Tuning a minibinder against a DUF3737 family protein

The target is a DUF3737 family protein from Lactobacillaceae, possibly a single domain of it, and the binder is a helical miniprotein of 90 residues.

Target sequence: MQIIKEKYFEGERPLYGLSDTILENITFGEGESPLKETQSLEIKSTIFKYKYPLWYSNNIKVADSTFETMSRSGIWYTNNISIKNSDLQAPKLFRRCKHISLDHVFFSNAEETMWTCEDVKIKNAEINGDYFGKDSLDTYGSRENCIFVSKISRNSSIR

Starting design: MSVVELLREVGKNSNDPIVKARAEDIIDIYERGPGADGLLPLIREARDALRYVKRLDPNDPNIELLRQVMQILIKKKPGKVDKEDIKAAR

The two are predicted to dock like this:
């Protein structure tokens, strides 16, 4: 397992296809689609500034990281992902994902987030946004110490 | 009409925020190019959107537009990876 530390990446598809790597103190700046088609990554203290991070990826652990407001539509078609102690500021995160574990996460804009996902476990989270969790089969399977804030009258079953 | 043009028309015609969002998602996937599974994710998304629209209103004119999207995608031979077809679809 290799280690990449204290780097800044820009452009289209930085680190495409990366596997078996620890990423620490990385910034993915201007561009799109960082870490597309990756597998078996440990990501720590990393900032995603731009759109489409982590599409088509598998076996991903994220900690102490930030998905900034412009990192919209991230984590699509990605399976076996855990995120903890992280700030998720962008809308449309998580589409068609399986086996998601979130712990100590803050969604400041969860608009249209977590759609068509399976086996979702969320604890110690605050989720601010509308249309969270649409068509997610196991969204209610494990929720612990979570706050959901929405401007629209969604059904209370999400809680 | 192209895949993108058809999907923009679907979004424009619909008053349902979920239909609008699904059309936008398909456009995003289409414009980013296929992953390792080729066009299969796109065909799956278009099929699911079509099923959803039919459940809302089986007489919705967007049903025909979504059928046309599916027909275009299926004709591109949705194998796992076809980079030449992807370039041509841009």
């Amino acid at each position: 397992m290799q280690i990449i530390k204290e780097k800044y990446f820009e452009g289209e598809r930085p680190l495409y296809g990366l596997s078996d790597t620890i990423l620490e103190n990385i910034t993915f700046g201007e561009g799109e689609s960082p870490l597309k088609e990756t597998q078996s990554l440990e990501i720590k203290s990393t900032i995603f500034k731009y759109k489409y991070p982590l599409w088509y990826s598998n076996n991903i652990k994220v900690a102490d990281s930030t998905f900034e407001t412009m990192s919209r539509s991230g984590i699509w078609y990605t399976n076996n992902i855990s995120i903890k102690n992280s700030d998720l500021q962008a809308p449309k995160l998580f589409r068609r994902c399986k086996h998601i574990s979130l712990d100590h996460v803050f969604f400041s804009n969860a608009e249209e987030t977590m759609w068509t996902c399976e086996d979702v476990k969320i604890k110690n989270a605050e989720i601010n946004g509308d249309y969270f969790g649409k068509d997610s089969l196991d969204t209610y399977g494990s929720r612990e110490n979570c706050i959901f804030v929405s401007k629209i009258s969604r059904n209370s079953s999400i809680r | 009409m192209s895949v993108v043009e058809l999907l923009r028309e679907v979004g424009k015609n619909s008053n349902d925020p979920i239909v609008k969002a699904r059309a936008e998602d398909i456009i995003d996937i289409y414009e980013r190019g296929p992953g390792a599974d080729g066009l299969l994710p796109l065909i799956r998304e278009a099929r699911d959107a079509l099923r959803y629209v039919k459940r809302l209103d089986p007489n919705d004119p967007n049903i025909e537009l979504l059928r046309q999207v599916m027909q275009i995608l299926i004709k591109k031979k949705p194998g796992k990876v076809d980079k030449e077809d992807i370039k041509a679809a841009r």

Every structure and outcome here is a computer prediction, and none has been measured in the laboratory.

The starting design lays helices 2 and 3 across the target's loops. On helix 2, Pro17 touches target Tyr131, Ile18 and Ala21 lean on target Trp115, and Ile29 nestles among target Trp55, Trp76 and Tyr77. Binder Glu24, Asp25 and Asp28 form salt bridges with a basic patch made of target Arg72, Lys92 and Arg95, while binder Arg32 pairs with target Glu32. On helix 3, Glu45 and Asp48 both engage target Arg96.

Each round makes substitutions in the best design so far, called the incumbent, and compares the result with it. Substituted positions always belong to the binder.

Round 1. Helix 2 takes Ile18 to Leu, Ala21 to Phe, Asp25 to Tyr and Ile29 to Met. The predicted change in binding is a large decrease. No reliable pose emerges, so only the old contacts can guide us. Tyrosine cannot reproduce the salt bridges from Asp25 to target Lys92 and Arg95, and phenylalanine may be too bulky where Ala21 meets target Trp115. Ile18 and Ile29 also lie against target tryptophans, so any of the four could contribute. The starting design remains the incumbent.

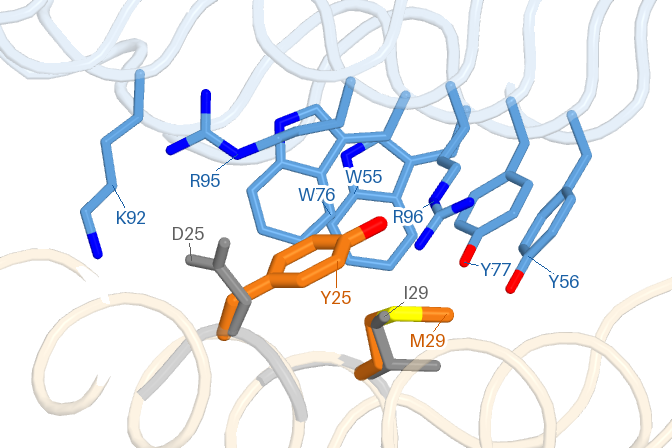
Asp25 to Tyr and Ile29 to Met are laid onto the earlier pose near target Trp76, Tyr77, Lys92 and Arg95, with old side chains gray, new ones orange and target residues blue. Dashes in these pictures mark polar contacts in a single prediction; only those that persist from model to model count as bonds in the text.

Round 2. Glu45 to Lys in helix 3 comes with Asp60 to Ser in a loop. This form of the binder is predicted to grip the target far less tightly, and it has no dependable pose. Glu45 hydrogen-bonds to target Tyr77 and pairs with target Arg96, so lysine swaps an attraction for a possible repulsion. Asp60 has no steady contact but could support its own loop. The two effects cannot be separated, and neither substitution is kept.

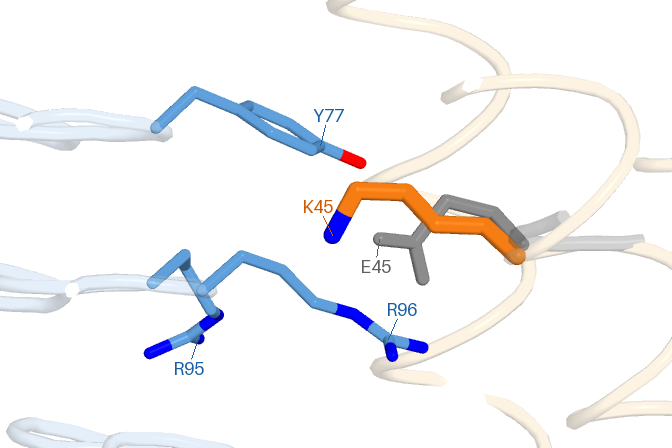
Glu45 to Lys is laid onto the earlier pose beside target Tyr77, Arg95 and Arg96.

Round 3. If you change Pro17 to Ile and Pro34 to Asn, predicted binding goes down sharply. Pro17, early in helix 2, rests on target Tyr131, and Pro34, in the following loop, only grazes target Lys36. These modest contacts hardly explain why the variant finds no convincing placement. Proline restricts the backbone, so losing both may loosen the ends of the binding helix. The incumbent stands.

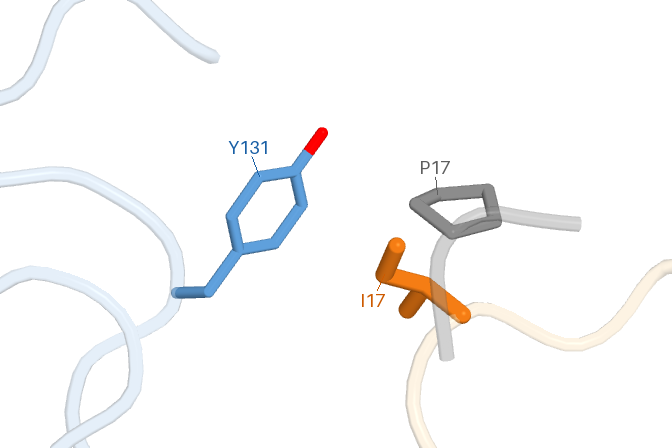
Pro17 to Ile is shown with target Tyr131.

Round 4. The variant with Arg32 to Gly and Pro41 to Glu is expected to bind more tightly than the incumbent. At the end of helix 2, Arg32 pairs with target Glu32 and lies against target Tyr52 and Trp55. Glycine gives this up and makes a backbone hydrogen bond to target Lys36. In helix 3, Glu41 keeps the proline's contact with target Tyr77. Nearby, binder Asp28 gains a hydrogen bond to target Tyr52, although binder Glu24 loses its bridge to target Lys92. Removing the long arginine may let the helix settle differently, but the credit belongs to the pair, and both are carried forward.

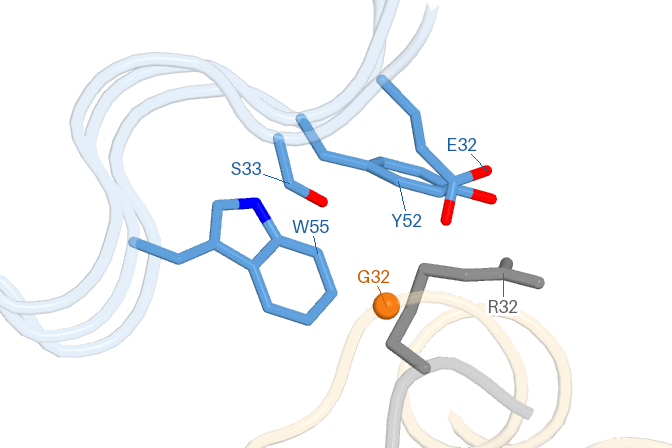
Arg32 to Gly is shown with target Glu32, Ser33, Tyr52 and Trp55.

Round 5. Helix 3 takes Asp48 to Glu and Leu56 to Lys. The computed verdict is stabilizing for binding. Glu48 preserves the salt bridge to target Arg96 with a longer side chain, while position 56 stays clear of the target. New contacts appear at target Tyr56, which hydrogen-bonds to binder Glu41 and to the backbone of binder Gly35. The extra reach of glutamate may allow helix 3 to sit more comfortably, though its effect is not isolated. This variant becomes the incumbent.

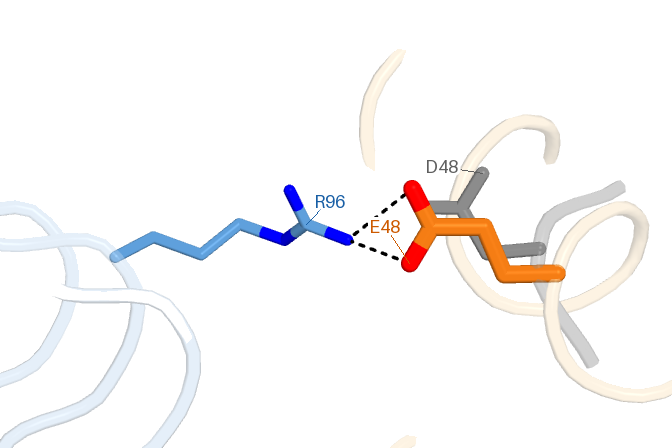
Asp48 to Glu is shown with target Arg96.

Round 6. Asp28 to Ile is combined with Glu45 to Arg. Put simply, the binder is predicted to stick far less tightly, with no trustworthy pose. Asp28 in helix 2 hydrogen-bonds to target Tyr52 and Ser73 and bridges to target Arg72 and Lys92, none of which an isoleucine side chain can do. Arg45 also removes an acidic partner of target Arg96. Leaving the basic patch so poorly matched is a plausible cause, and both substitutions are dropped.

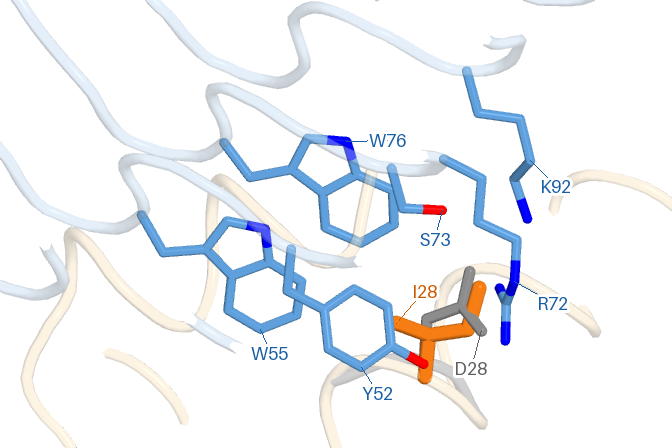
Asp28 to Ile is laid onto the earlier pose among target Tyr52, Ser73, Arg72, Trp76 and Lys92.

Round 7. For Gly32 to Lys with Gly35 to Asp, the predicted change in binding is a large decrease. The binder adopts a different pose. Lys32 gains a salt bridge to target Glu32 but loses the glycine's backbone hydrogen bonds to target Arg13 and Lys36. In the loop, Asp35 only brushes target Tyr56, where Gly35 makes a backbone hydrogen bond. This turn may need glycine's small size and flexibility more than it needs a new charge pair. Both glycines stay.

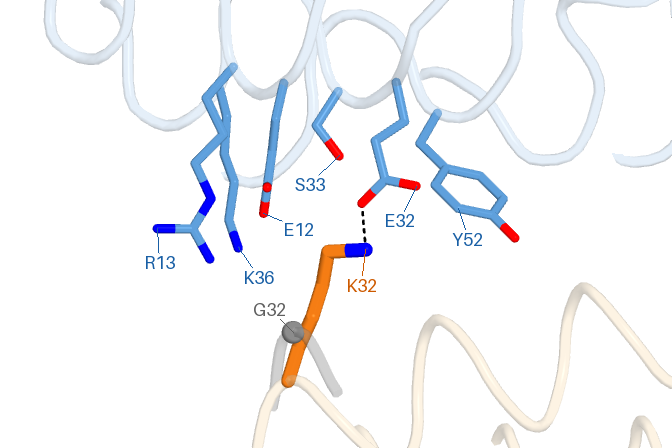
Gly32 to Lys is shown near target Arg13, Glu32, Lys36 and Tyr52, with the old binder laid onto the new pose.

Round 8. With Glu5 to Asp and Glu31 to Asp, the binder is modelled as gripping the target more tightly. Position 5, in helix 1, has no lasting contact. Asp31, in helix 2, keeps the salt bridge to target Lys51 and the hydrogen bond to target Tyr52, but loses the bridge to target Arg72 and still sits near the like-charged target Glu32. Binder Arg90 also comes near target Arg13. The shorter acid may fit more neatly, but the contacts do not clearly explain the gain. Both substitutions join the incumbent.

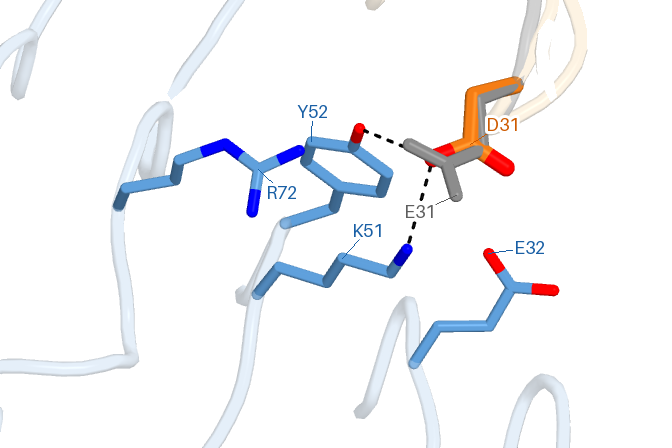
Glu31 to Asp is shown with target Glu32, Lys51, Tyr52 and Arg72.

Round 9. If you change Gln71 to Arg in helix 4 and Ile86 to Leu in helix 5, predicted binding goes down. Neither position touches the target steadily, before or after. The only difference is that binder Arg90 no longer approaches target Arg13, and removing a like-charge encounter does not account for a loss. The incumbent is unchanged.

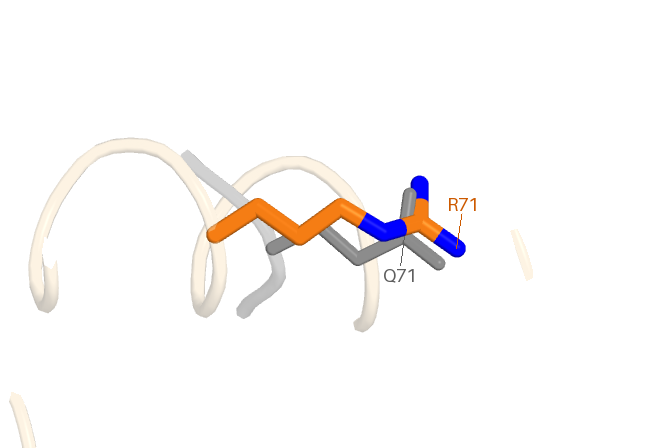
Gln71 to Arg is shown, with no target residue close enough to be drawn.

Round 10. The variant with Ala21 to Asn and Arg22 to Pro is expected to bind far less tightly than the incumbent. It yields no settled pose. Both original residues lie against target Trp115, and Arg22 also pairs with target Asp135. Asparagine brings a polar group to a snug contact, while proline removes the salt bridge and probably distorts helix 2, since it cannot donate a backbone hydrogen bond. Neither is kept.

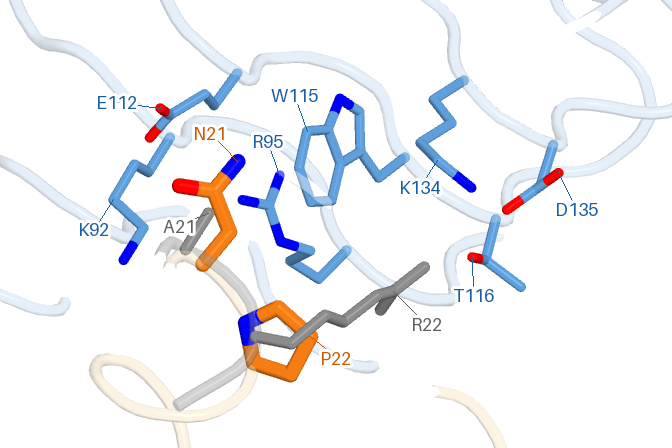
Ala21 to Asn and Arg22 to Pro are laid onto the earlier pose near target Glu112, Trp115, Lys134 and Asp135.

Round 11. Gly32 to Met is paired with Glu48 to Asp. The computed verdict is strongly destabilizing for binding, and the binder's placement becomes uncertain. Methionine adds bulk where the glycine backbone meets target Arg13 and Lys36. Asp48 shortens the reach toward target Arg96, though earlier designs make that salt bridge with aspartate. Crowding at position 32 is therefore the likelier explanation, consistent with rounds 4 and 7. The incumbent holds.

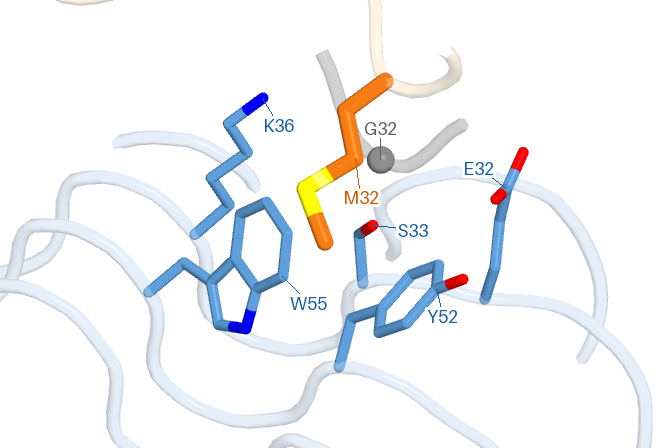
Gly32 to Met is laid onto the earlier pose near target Glu32, Lys36, Tyr52 and Trp55.

Round 12. Gln68 to Arg in helix 4 comes with Lys87 to Gln in helix 5. Put simply, the binder is predicted to stick much less tightly. Neither position has a steady target contact in either design. Elsewhere, binder Ile18 leaves target Tyr131, and binder Arg44 and Arg90 move away from target arginines. These changes do little to explain so large a drop, which may be an indirect effect on the helical bundle. The substitutions are discarded.

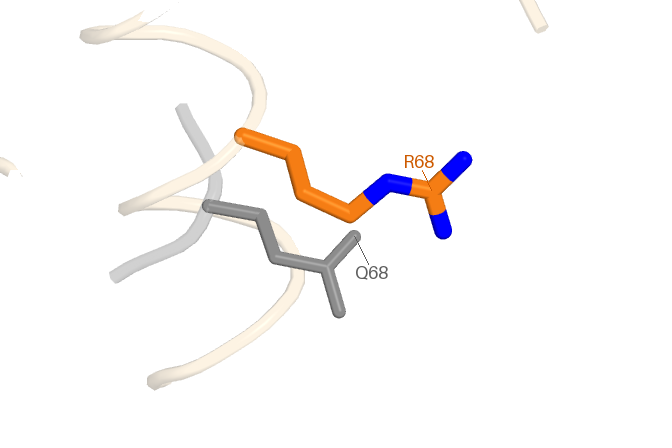
Gln68 to Arg is shown, with no target residue near enough to appear.

Round 13. For Asp25 to Gly, Asp28 to Gln, Asp31 to Ser and Glu48 to Arg together, the predicted change in binding is a large decrease. No credible pose remains. The three aspartates of helix 2 pair with target Lys51, Arg72, Lys92 and Arg95, and their neutral replacements cannot form salt bridges. Arg48 would face target Arg96 with the same charge. The combined loss of charge matching probably explains the result, and the incumbent keeps its acids.

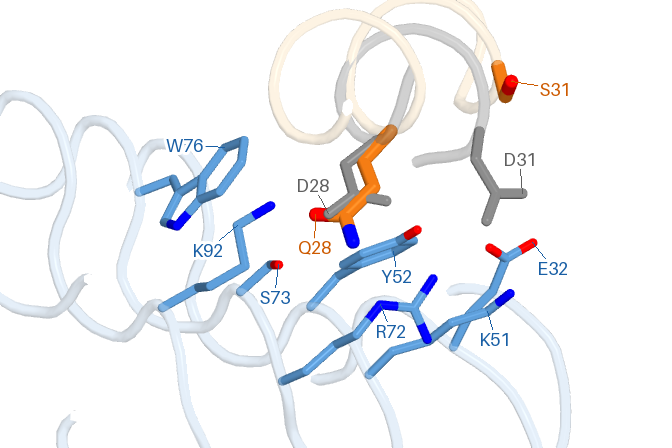
Asp28 to Gln and Asp31 to Ser are laid onto the earlier pose near target Lys51, Tyr52, Arg72 and Lys92.

Round 14. With Leu42 to Ala, Glu45 to Lys, Lys77 to Tyr and Lys83 to Pro, the binder is predicted to grip the target far more tightly. Positions 42 (helix 3), 77 (a loop) and 83 (helix 5) make no steady target contact. Lys45 gives up the glutamate's bonds to target Tyr77 and Arg96 and sits near the like-charged target Arg95. The pose shifts: binder Pro17 and Ile18 leave target Tyr131, Ile18 also leaves target Trp115, Ala21 meets target Arg159, and Asp28 presses against target Ser73. The gain may come from this reseating, but no single substitution can claim it. Glu45 to Lys is also part of the losing pair in round 2, so context seems to matter. Here binder Glu41, absent then, pairs with target Arg96 and may make Glu45 dispensable. All four substitutions are carried forward.

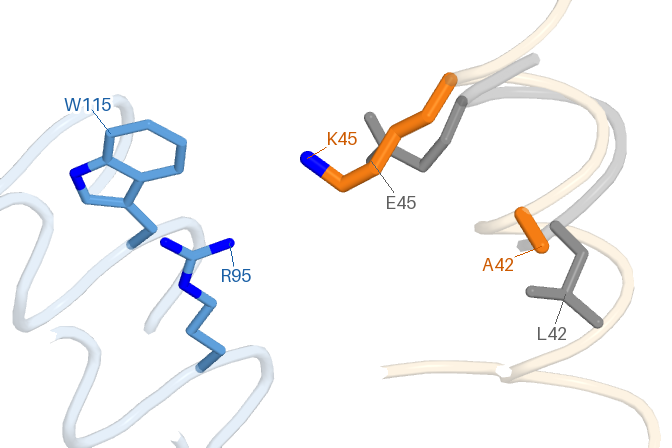
Glu45 to Lys and Leu42 to Ala are shown with target Arg95 and Trp115, with the old binder laid onto the new pose.

Round 15. If you change Asp28 to Arg, Asp31 to Lys, Gly32 to Lys and Glu41 to Arg, predicted binding goes down steeply. The variant has no reliable pose. Three acids that pair with target Lys51, Arg72, Lys92 and Arg96 become basic, probably turning attraction into repulsion across the site. Lys32 also adds bulk where the backbone meets target Lys36. None of these substitutions is kept.

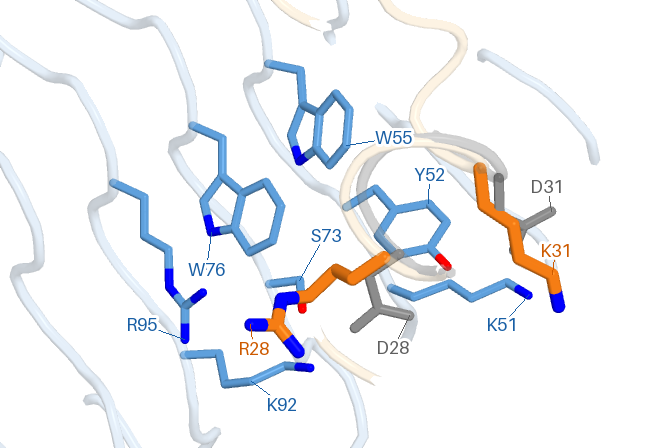
Asp28 to Arg and Asp31 to Lys are laid onto the earlier pose near target Lys51, Tyr52, Trp76 and Lys92.

The best design overall is the one from round 14, which accumulates the substitutions of rounds 4, 5, 8 and 14. It is predicted to bind far better than the start, with a confidently modelled interface.

Final design: MSVVDLLREVGKNSNDPIVKARAEDIIDIYDGGPGADGLLEAIRKAREALRYVKRKDPNDPNIELLRQVMQILIKKYPGKVDPEDIKAAR

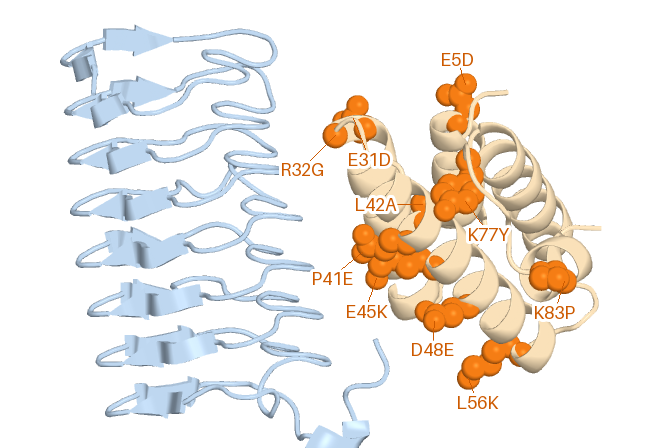
The whole final complex is shown with the target pale blue, the binder pale orange and the side chains that differ from the start as orange spheres.

For this target, the predictions favor a row of acids facing its basic, aromatic loops. Binder Asp28 is central, pairing with target Arg72 and Lys92 and hydrogen-bonding to target Tyr52 and Ser73. Binder Asp25 serves target Lys92 and Arg95, Asp31 serves target Lys51 and Tyr52, and Glu41 serves target Arg96 and Tyr77. Between them, binder Ile29 provides a hydrophobic contact with target Trp76.

The predictions also favor a compact, glycine-rich turn after helix 2, where the backbone of Gly32 and Gly33 bonds to target Lys36, and Gly35 and the nearby Asp37 bond to target Tyr56. At the other end, a small Ala21 fits against target Arg159, and binder Arg22 hydrogen-bonds to the backbone of target Ile158.

Because the substitutions come in groups, the cautions are inferences. The predictions argue against neutralizing or reversing the acids at binder positions 25, 28, 31 and 41, against long side chains at 32, and against proline in the middle of helix 2. Lysine at 45 appears acceptable in a setting where another acid attends to target Arg96. Positions away from the interface also deserve care, since changing them can move predicted binding considerably.